# Designing an antibody Fv against archaeal ribosomal protein uL29

The target is uL29, a protein of the archaeal large ribosomal subunit. Its binding site is mostly helical and rich in charged side chains, with some hydrophobic ones among them.

Target sequence: MAILRSDEIQGMDDSEMDERLTQLRKELMKINGVLASGGIPEDVGKAREIKRTIARIKTIKTQKTRGMGSKAQIKGKGEVSKKR

Starting Fv: VH: DVQLQESGPSLVKPSQTLSLTCSVTGDSITNHKLSWIRKFPGNRLEYMGYVNIKGITFYNPSLKSRISITRDTSKNQYYLDLNSVTTEDTATYYCANLYDPYWGQGTLVTVSA VL: DIVLTQSPATLSVTPGNSVSLSCRASQSLTLFLHWYQQKSHESPRLLIKYADTLESGIPSRFSGSGSGTDFTLSINSVETEDFGMYFCQQGNGKQATFGGGTKLEIK

Predicted starting complex, target first:
Amino acid sequence: MAILRSDEIQGMDDSEMDERLTQLRKELMKINGVLASGGIPEDVGKAREIKRTIARIKTIKTQKTRGMGSKAQIKGKGEVSKKR
Amino acid sequence: DVQLQESGPSLVKPSQTLSLTCSVTGDSITNHKLSWIRKFPGNRLEYMGYVNIKGITFYNPSLKSRISITRDTSKNQYYLDLNSVTTEDTATYYCANLYDPYWGQGTLVTVSA
Amino acid sequence: DIVLTQSPATLSVTPGNSVSLSCRASQSLTLFLHWYQQKSHESPRLLIKYADTLESGIPSRFSGSGSGTDFTLSINSVETEDFGMYFCQQGNGKQATFGGGTKLEIK
């Protein structure tokens, strides 16, 4: 089960993505600390999913930076406004 | 700095559409996500959905057939529409940015004949 | 769908004593468990984010712990201003859910 899906990450600004990365890395360090002390983490599959989520965030950050730096002409047009 | 304020009717008849506005001051809504949350009379909270910084929406599946969240960047406002209401939709409705976090004061909407 | 079960539903405490509030998830959670306080006639206030991180401006008598399916909010030496409703919340976006709440009241 994905911790954060790509469509969720796409809607984040840079500061939110950075905070999520910090917290995910913190959790991974806790799991690695348990393993280093000879213990068994409660959910061993969590470390793998955390790593995948970190990679997903990094990929999306890179895509946003490259798109903004290289091809600024492309604009999104998915918003539907409702006038009141 | 950033402030959120809900507005709209306090009484809605069954089968009608509940429509609320969230007015934002202090920054452009293009820089923020906005969620709608409601609190039922028994103090239960329900997350209704959100709109992200790109204007793309995500809805609670239990409401997906009835809910619409939109925004108008020129008015710096978000909107909630909930169709076909019943008395079970009576609640205090909040707009909120759960990330930063900011909450409106909430507005009580009563659905009654 | 993830269900958050909070217990007890009501907790009576004398000011000065310490308490712990429970939140259990129907599935294992990673990071996205938050705690909110809501007093009468007020909007919810974020206390703890990411299970254990104290939000800025929240008194240090509040703390959070837990992982996986079991999470705890602890209040060391309850003050009269702490009485009210407490909710846990998981996720953001499509799958966000709140627990049913714990009412903290004076004994």

Numbering runs sequentially along each chain. Binder residues are marked VH or VL, and all others belong to the target. Every structure and outcome here is a model's prediction, untested by experiment.

Initially, VH lies against Gly11, Asp13 and the helix bearing Ser15, Glu16 and Glu19. VL covers Ile3, Leu4 and the stretch from Glu19 to Glu27. Each design is compared with the working design, the best so far.

## Design 1: VL N92S

Predicted binding, given VL N92S, stays about level. This CDR-L3 asparagine only grazes Glu8 and Arg20, and serine does likewise while also brushing Leu4. Neither small polar side chain appears to contribute much, and the starting Fv remains the working design.

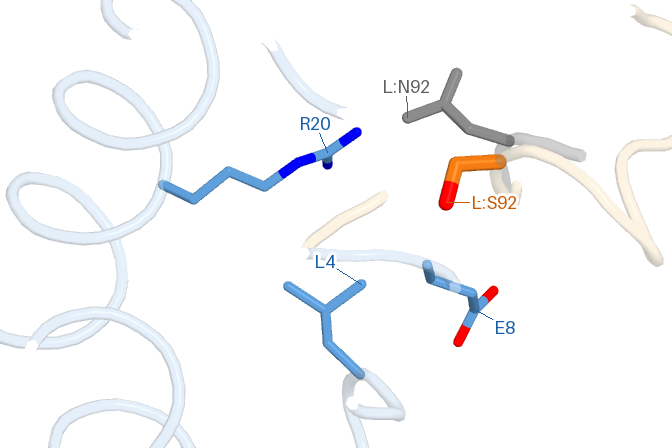
VL N92S near Leu4, Glu8 and Arg20, with the old side chain gray, the new one orange and target residues blue. The close-ups each come from a single predicted structure, whose polar contacts are dashed; the description keeps to bonds found in a majority of the models.

## Design 2: VL F32H

Once VL F32H is introduced, the modelled interaction weakens. The CDR-L1 phenylalanine rests against Ile3, Leu4 and Arg20, whereas the histidine variant cannot be placed reliably. A smaller, more polar ring probably suits this largely hydrophobic patch less well. Phenylalanine stays.

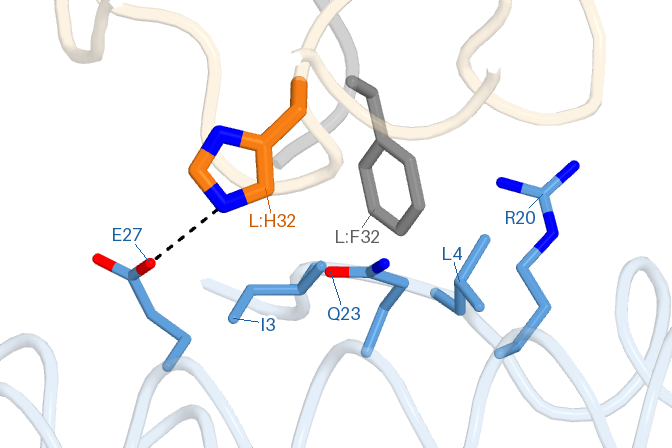
VL F32H with Ile3, Leu4, Arg20, Gln23 and Glu27.

## Design 3: VH Y99K

Against the working design, VH Y99K is predicted to bind more strongly. The CDR-H3 tyrosine lies along Ser15, Glu16 and Glu19, hydrogen-bonding to backbone and to Glu19. Lysine keeps only a hydrogen bond to Ser15 and contact with Glu16. Positive charge may suit this acidic stretch, but the contacts do not clearly explain the gain. The substitution is carried forward.

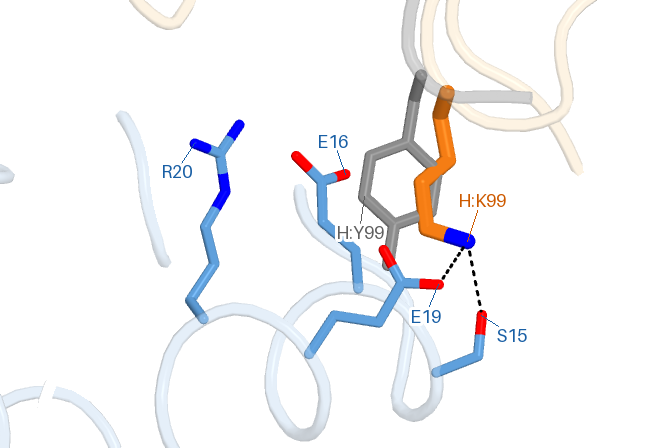
VH Y99K with Ser15, Glu16, Glu19 and Arg20.

## Design 4: VH N52D, K54R and K99F

Computed binding rises with VH N52D, K54R and K99F. In CDR-H2, VH Asp52 touches Gly11 as asparagine did. VH Arg54 trades the lysine's hydrogen bond to Gln10 for one to the Asp7 backbone and lies across Gln10 and Gly11. Between them, VH Ile53 gains a backbone hydrogen bond with Gly11 and contact with Met12.

VH Phe99 still meets Glu16 but loses the Ser15 bond, so a positive charge there seems dispensable. No single substitution can be credited, and all three enter the working design.

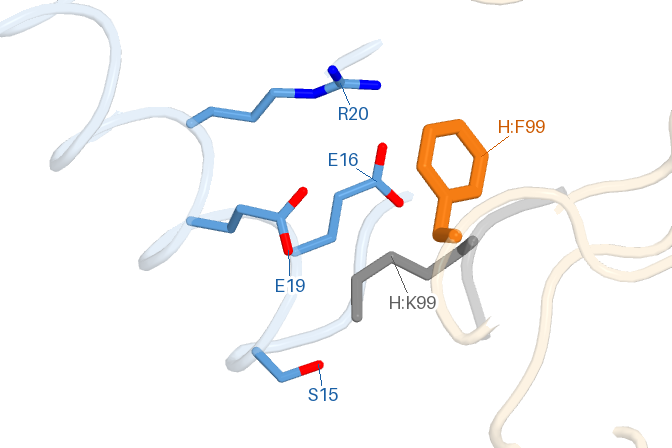
VH K99F with Ser15, Glu16, Glu19 and Arg20.

## Design 5: VL T30N, D52N and N92G

With VL T30N, D52N and N92G, the predicted interaction weakens sharply. Beforehand, VL Thr30 touches Ile3 and Ile50, VL Asp52 forms a salt bridge with Lys30, and VL Asn92 hydrogen-bonds to the Ile3 backbone. Afterwards, the model finds no dependable arrangement. Neutralizing the aspartate is one plausible cause, but the effects cannot be separated. None is kept.

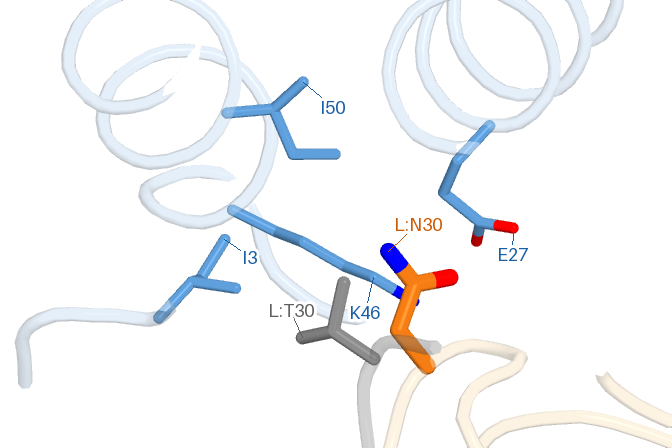
VL T30N overlaid on the earlier pose, with Ile3, Glu27, Lys46 and Ile50.

## Design 6: VL K94L

VL K94L is computed to be roughly equivalent to the working design. The CDR-L3 lysine sits near the like-charged Arg5, while leucine only skims Arg5 and Glu8. Any relief from repulsion may be offset by VH Ile53 losing its backbone bond with Gly11. Lysine is retained.

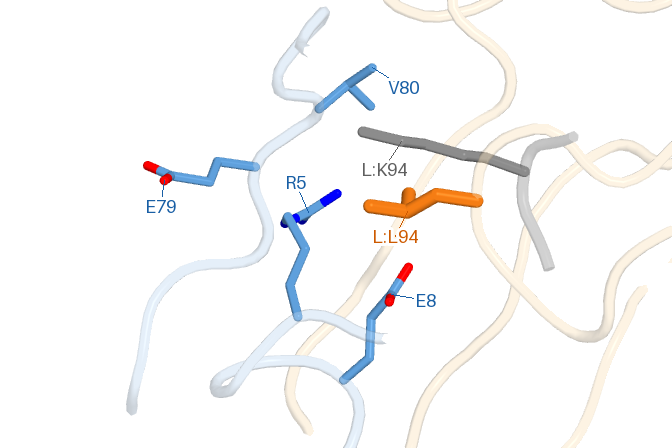
VL K94L with Arg5, Glu8, Glu79 and Val80.

## Design 7: VH K33R, VL L31S and VL G91D

Predicted binding, given VH K33R, VL L31S and VL G91D, rises. VH Arg33 preserves the lysine's salt bridge with Glu16, though it lies near the like-charged Arg20. VL Ser31 exchanges leucine's contacts with Gln23 and Leu24 for hydrogen bonds to Glu27.

Where glycine made no lasting contact, VL Asp91 forms a salt bridge with Arg20, which loses its hydrogen bond to VL Tyr50. The new charge pair is an attractive explanation, although this design alone cannot isolate it. All three are carried forward.

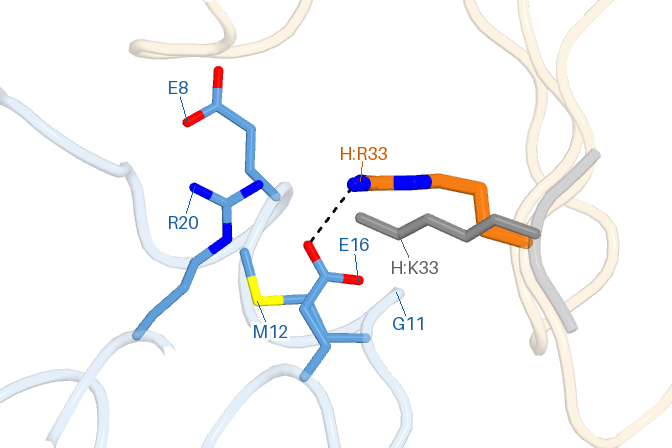
VH K33R with Glu8, Gly11, Met12, Glu16 and Arg20.

## Design 8: VL N92L

Once VL N92L is introduced, the modelled interaction weakens. Leucine settles against Ile3, which asparagine hardly reached. However, VL Thr30 leaves Ile3, and CDR-L1 loses backbone hydrogen bonds to Glu27 and Lys46. The added bulk seems to disturb the neighbouring loop, and asparagine stays.

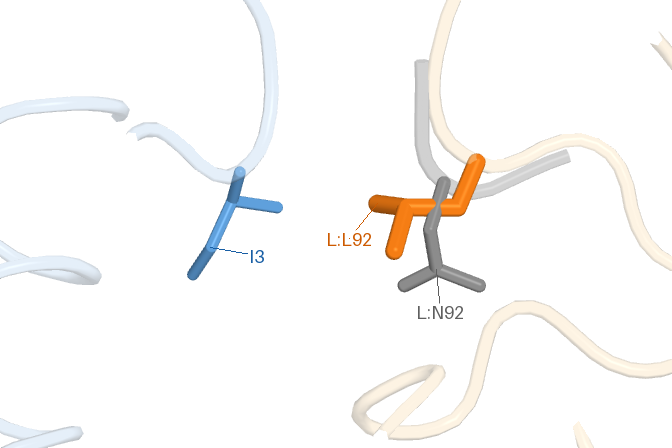
VL N92L beside Ile3.

## Design 9: VL K94L

Against the current working design, VL K94L is predicted to bind more strongly. Here the lysine forms a salt bridge with Asp7 and contacts Glu8. Leucine gives up the bridge but keeps a backbone hydrogen bond to Glu8 and, as the pose shifts, nestles among Leu4, Glu8 and Met12. VL Gly93 gains a backbone bond with Ile3.

Covering hydrophobic surface probably outweighs the lost charge pair. The same substitution was neutral in design 6, so its value depends on its surroundings. This becomes the working design.

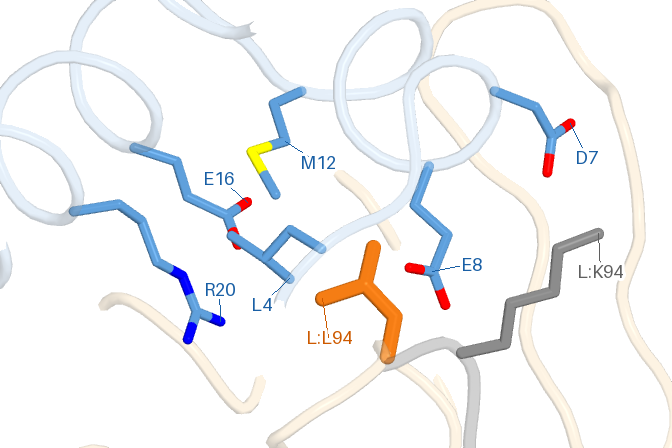
VL K94L with Leu4, Asp7, Glu8, Met12, Glu16 and Arg20.

## Design 10: VL D91G

Computed binding drops steeply with VL D91G. Glycine cannot replace the salt bridge to Arg20, and the pose moves. VL Gly93 loses its bond with Ile3, while VL Leu94 loses its Leu4 contact and its bond to Glu8. This lone reversion suggests that the aspartate anchors CDR-L3, and it stays.

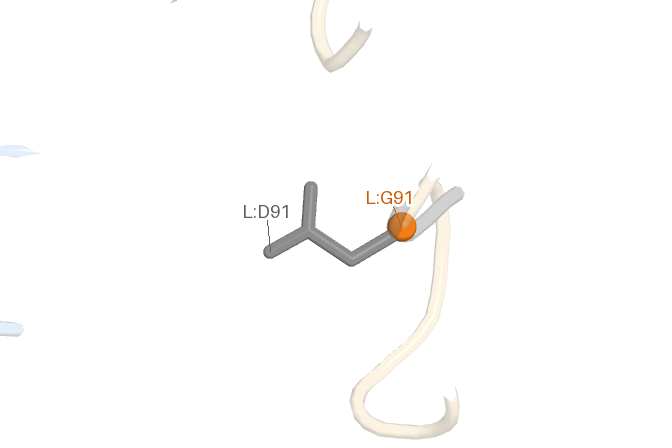
VL D91G, with the old binder overlaid on the new pose and no target residue close enough to draw.

## Design 11: VH D52Q, VL T30N and VL D52E

With VH D52Q, VL T30N and VL D52E, the predicted interaction weakens greatly. VH Gln52 only brushes Gly11, and VL Asn30 loosens the threonine's contact with Ile3. VL Glu52 keeps the aspartate's charge but loses its salt bridges with Lys26 and Lys30.

The binder shifts, gaining polar contacts elsewhere but pulling VH Ile53 off Gly11 and Met12. Side-chain length and shape may matter as well as charge, though no one substitution can be blamed. The working design is unchanged.

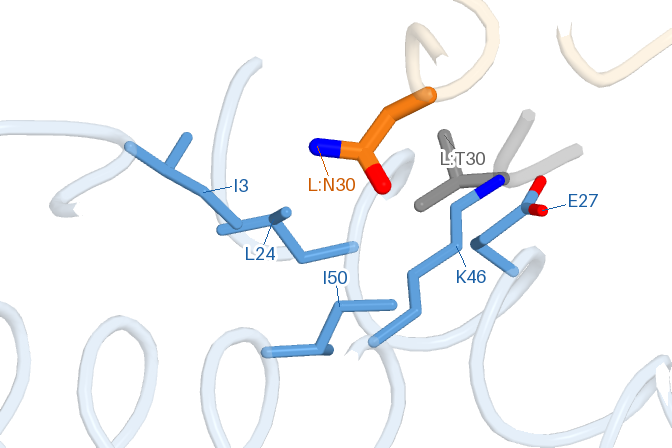
VL T30N with Ile3, Leu24, Glu27, Lys46 and Ile50.

## Design 12: VH I53R

VH I53R and the working design are about equal in predicted binding. Isoleucine touches Gly11 and Met12, with a backbone bond to Gly11. Arginine instead bonds to the Met12 backbone and reaches Asp13, but approaches the positive Lys64. Gains and losses apparently cancel, and isoleucine stays.

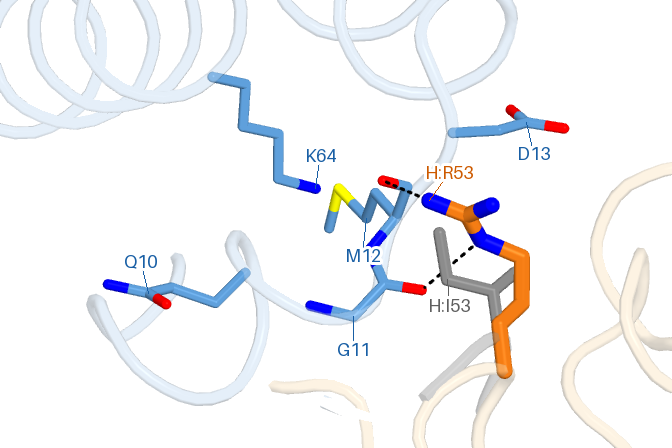
VH I53R with Gln10, Gly11, Met12, Asp13 and Lys64.

## Design 13: VH D100R

Modelled binding, given VH D100R, stays roughly level. The CDR-H3 aspartate has no consistent target contact, while arginine forms a salt bridge with Asp13. Such a pair may barely repay the cost of displacing water from its charges. The substitution is not adopted.

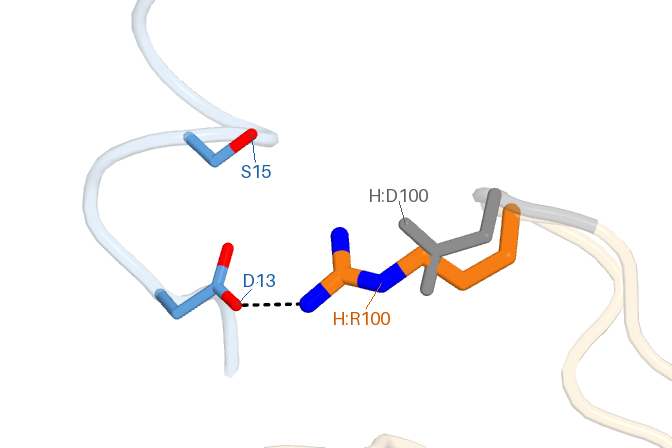
VH D100R with Asp13 and Ser15.

## Design 14: VH I29V, VL N92L and VL G93I

Once VH I29V, VL N92L and VL G93I are introduced, the predicted interaction is little changed. VH residue 29 stays off the target. VL Leu92 gains firmer contact with Ile3 and a backbone bond to Arg20, while VL Ile93 replaces glycine's backbone bond with packing against Ile3. The pose shifts and, as in design 8, CDR-L1 loses backbone bonds to Glu27 and Lys46. The exchange seems even, and none is kept.

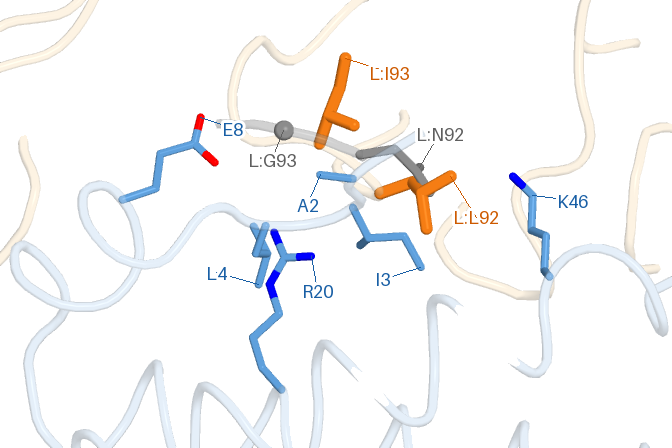
VL G93I and N92L with Ala2, Ile3, Leu4, Glu8, Arg20 and Lys46.

## Design 15: VL F32Y

Against the working design, VL F32Y is predicted to bind far more weakly. Phenylalanine sits among Ile3, Leu4, Arg20 and Leu24, but tyrosine yields no trustworthy complex. Its hydroxyl may lack room or a partner. Together with histidine, it suggests that this patch disfavors polar rings. Phenylalanine stays.

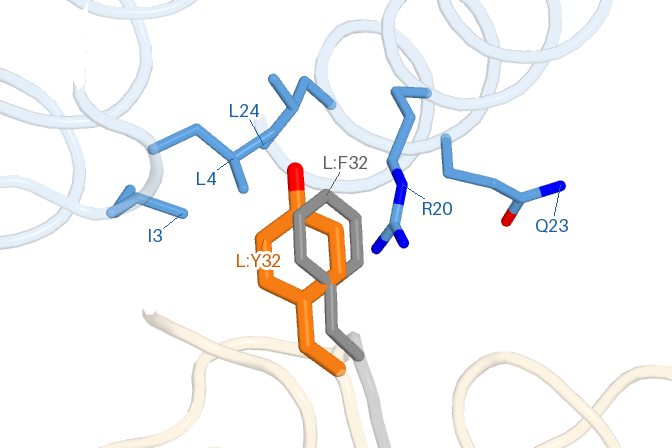
VL F32Y overlaid on the earlier pose, with Ile3, Leu4, Arg20, Gln23 and Leu24.

## What the target asks of a binder

Design 9 is the best overall, with a confidently modelled interface and far stronger predicted binding than the start. It carries VH K33R, N52D, K54R and Y99F, with VL L31S, G91D and K94L.

Final Fv: VH: DVQLQESGPSLVKPSQTLSLTCSVTGDSITNHRLSWIRKFPGNRLEYMGYVDIRGITFYNPSLKSRISITRDTSKNQYYLDLNSVTTEDTATYYCANLFDPYWGQGTLVTVSA VL: DIVLTQSPATLSVTPGNSVSLSCRASQSLTSFLHWYQQKSHESPRLLIKYADTLESGIPSRFSGSGSGTDFTLSINSVETEDFGMYFCQQDNGLQATFGGGTKLEIK

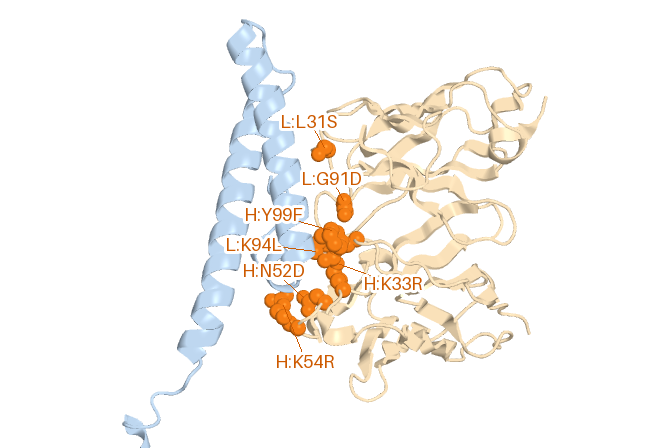
The final complex, with the target pale blue, the binder pale orange and side chains that differ from the start as orange spheres.

The predictions most clearly favor phenylalanine at VL 32, against Ile3, Leu4 and Leu24, and aspartate at VL 91, paired with Arg20. With that aspartate present, they favor leucine at VL 94, beside Leu4 and Met12.

Other preferences rest on grouped substitutions: arginines at VH 33 and 54 facing Glu16 and Asp7, aspartate at VL 52 facing Lys26 and Lys30, and aspartate at VH 52 beside Gly11. VH Phe99, VL Thr30 and VL Ser31 also belong to the favored combination.

The predictions argue against polar rings at VL 32, removing the VL 91 carboxylate, and bulk at VL 92 that disturbs CDR-L1. Extra arginines near Asp13 bring no clear computed benefit.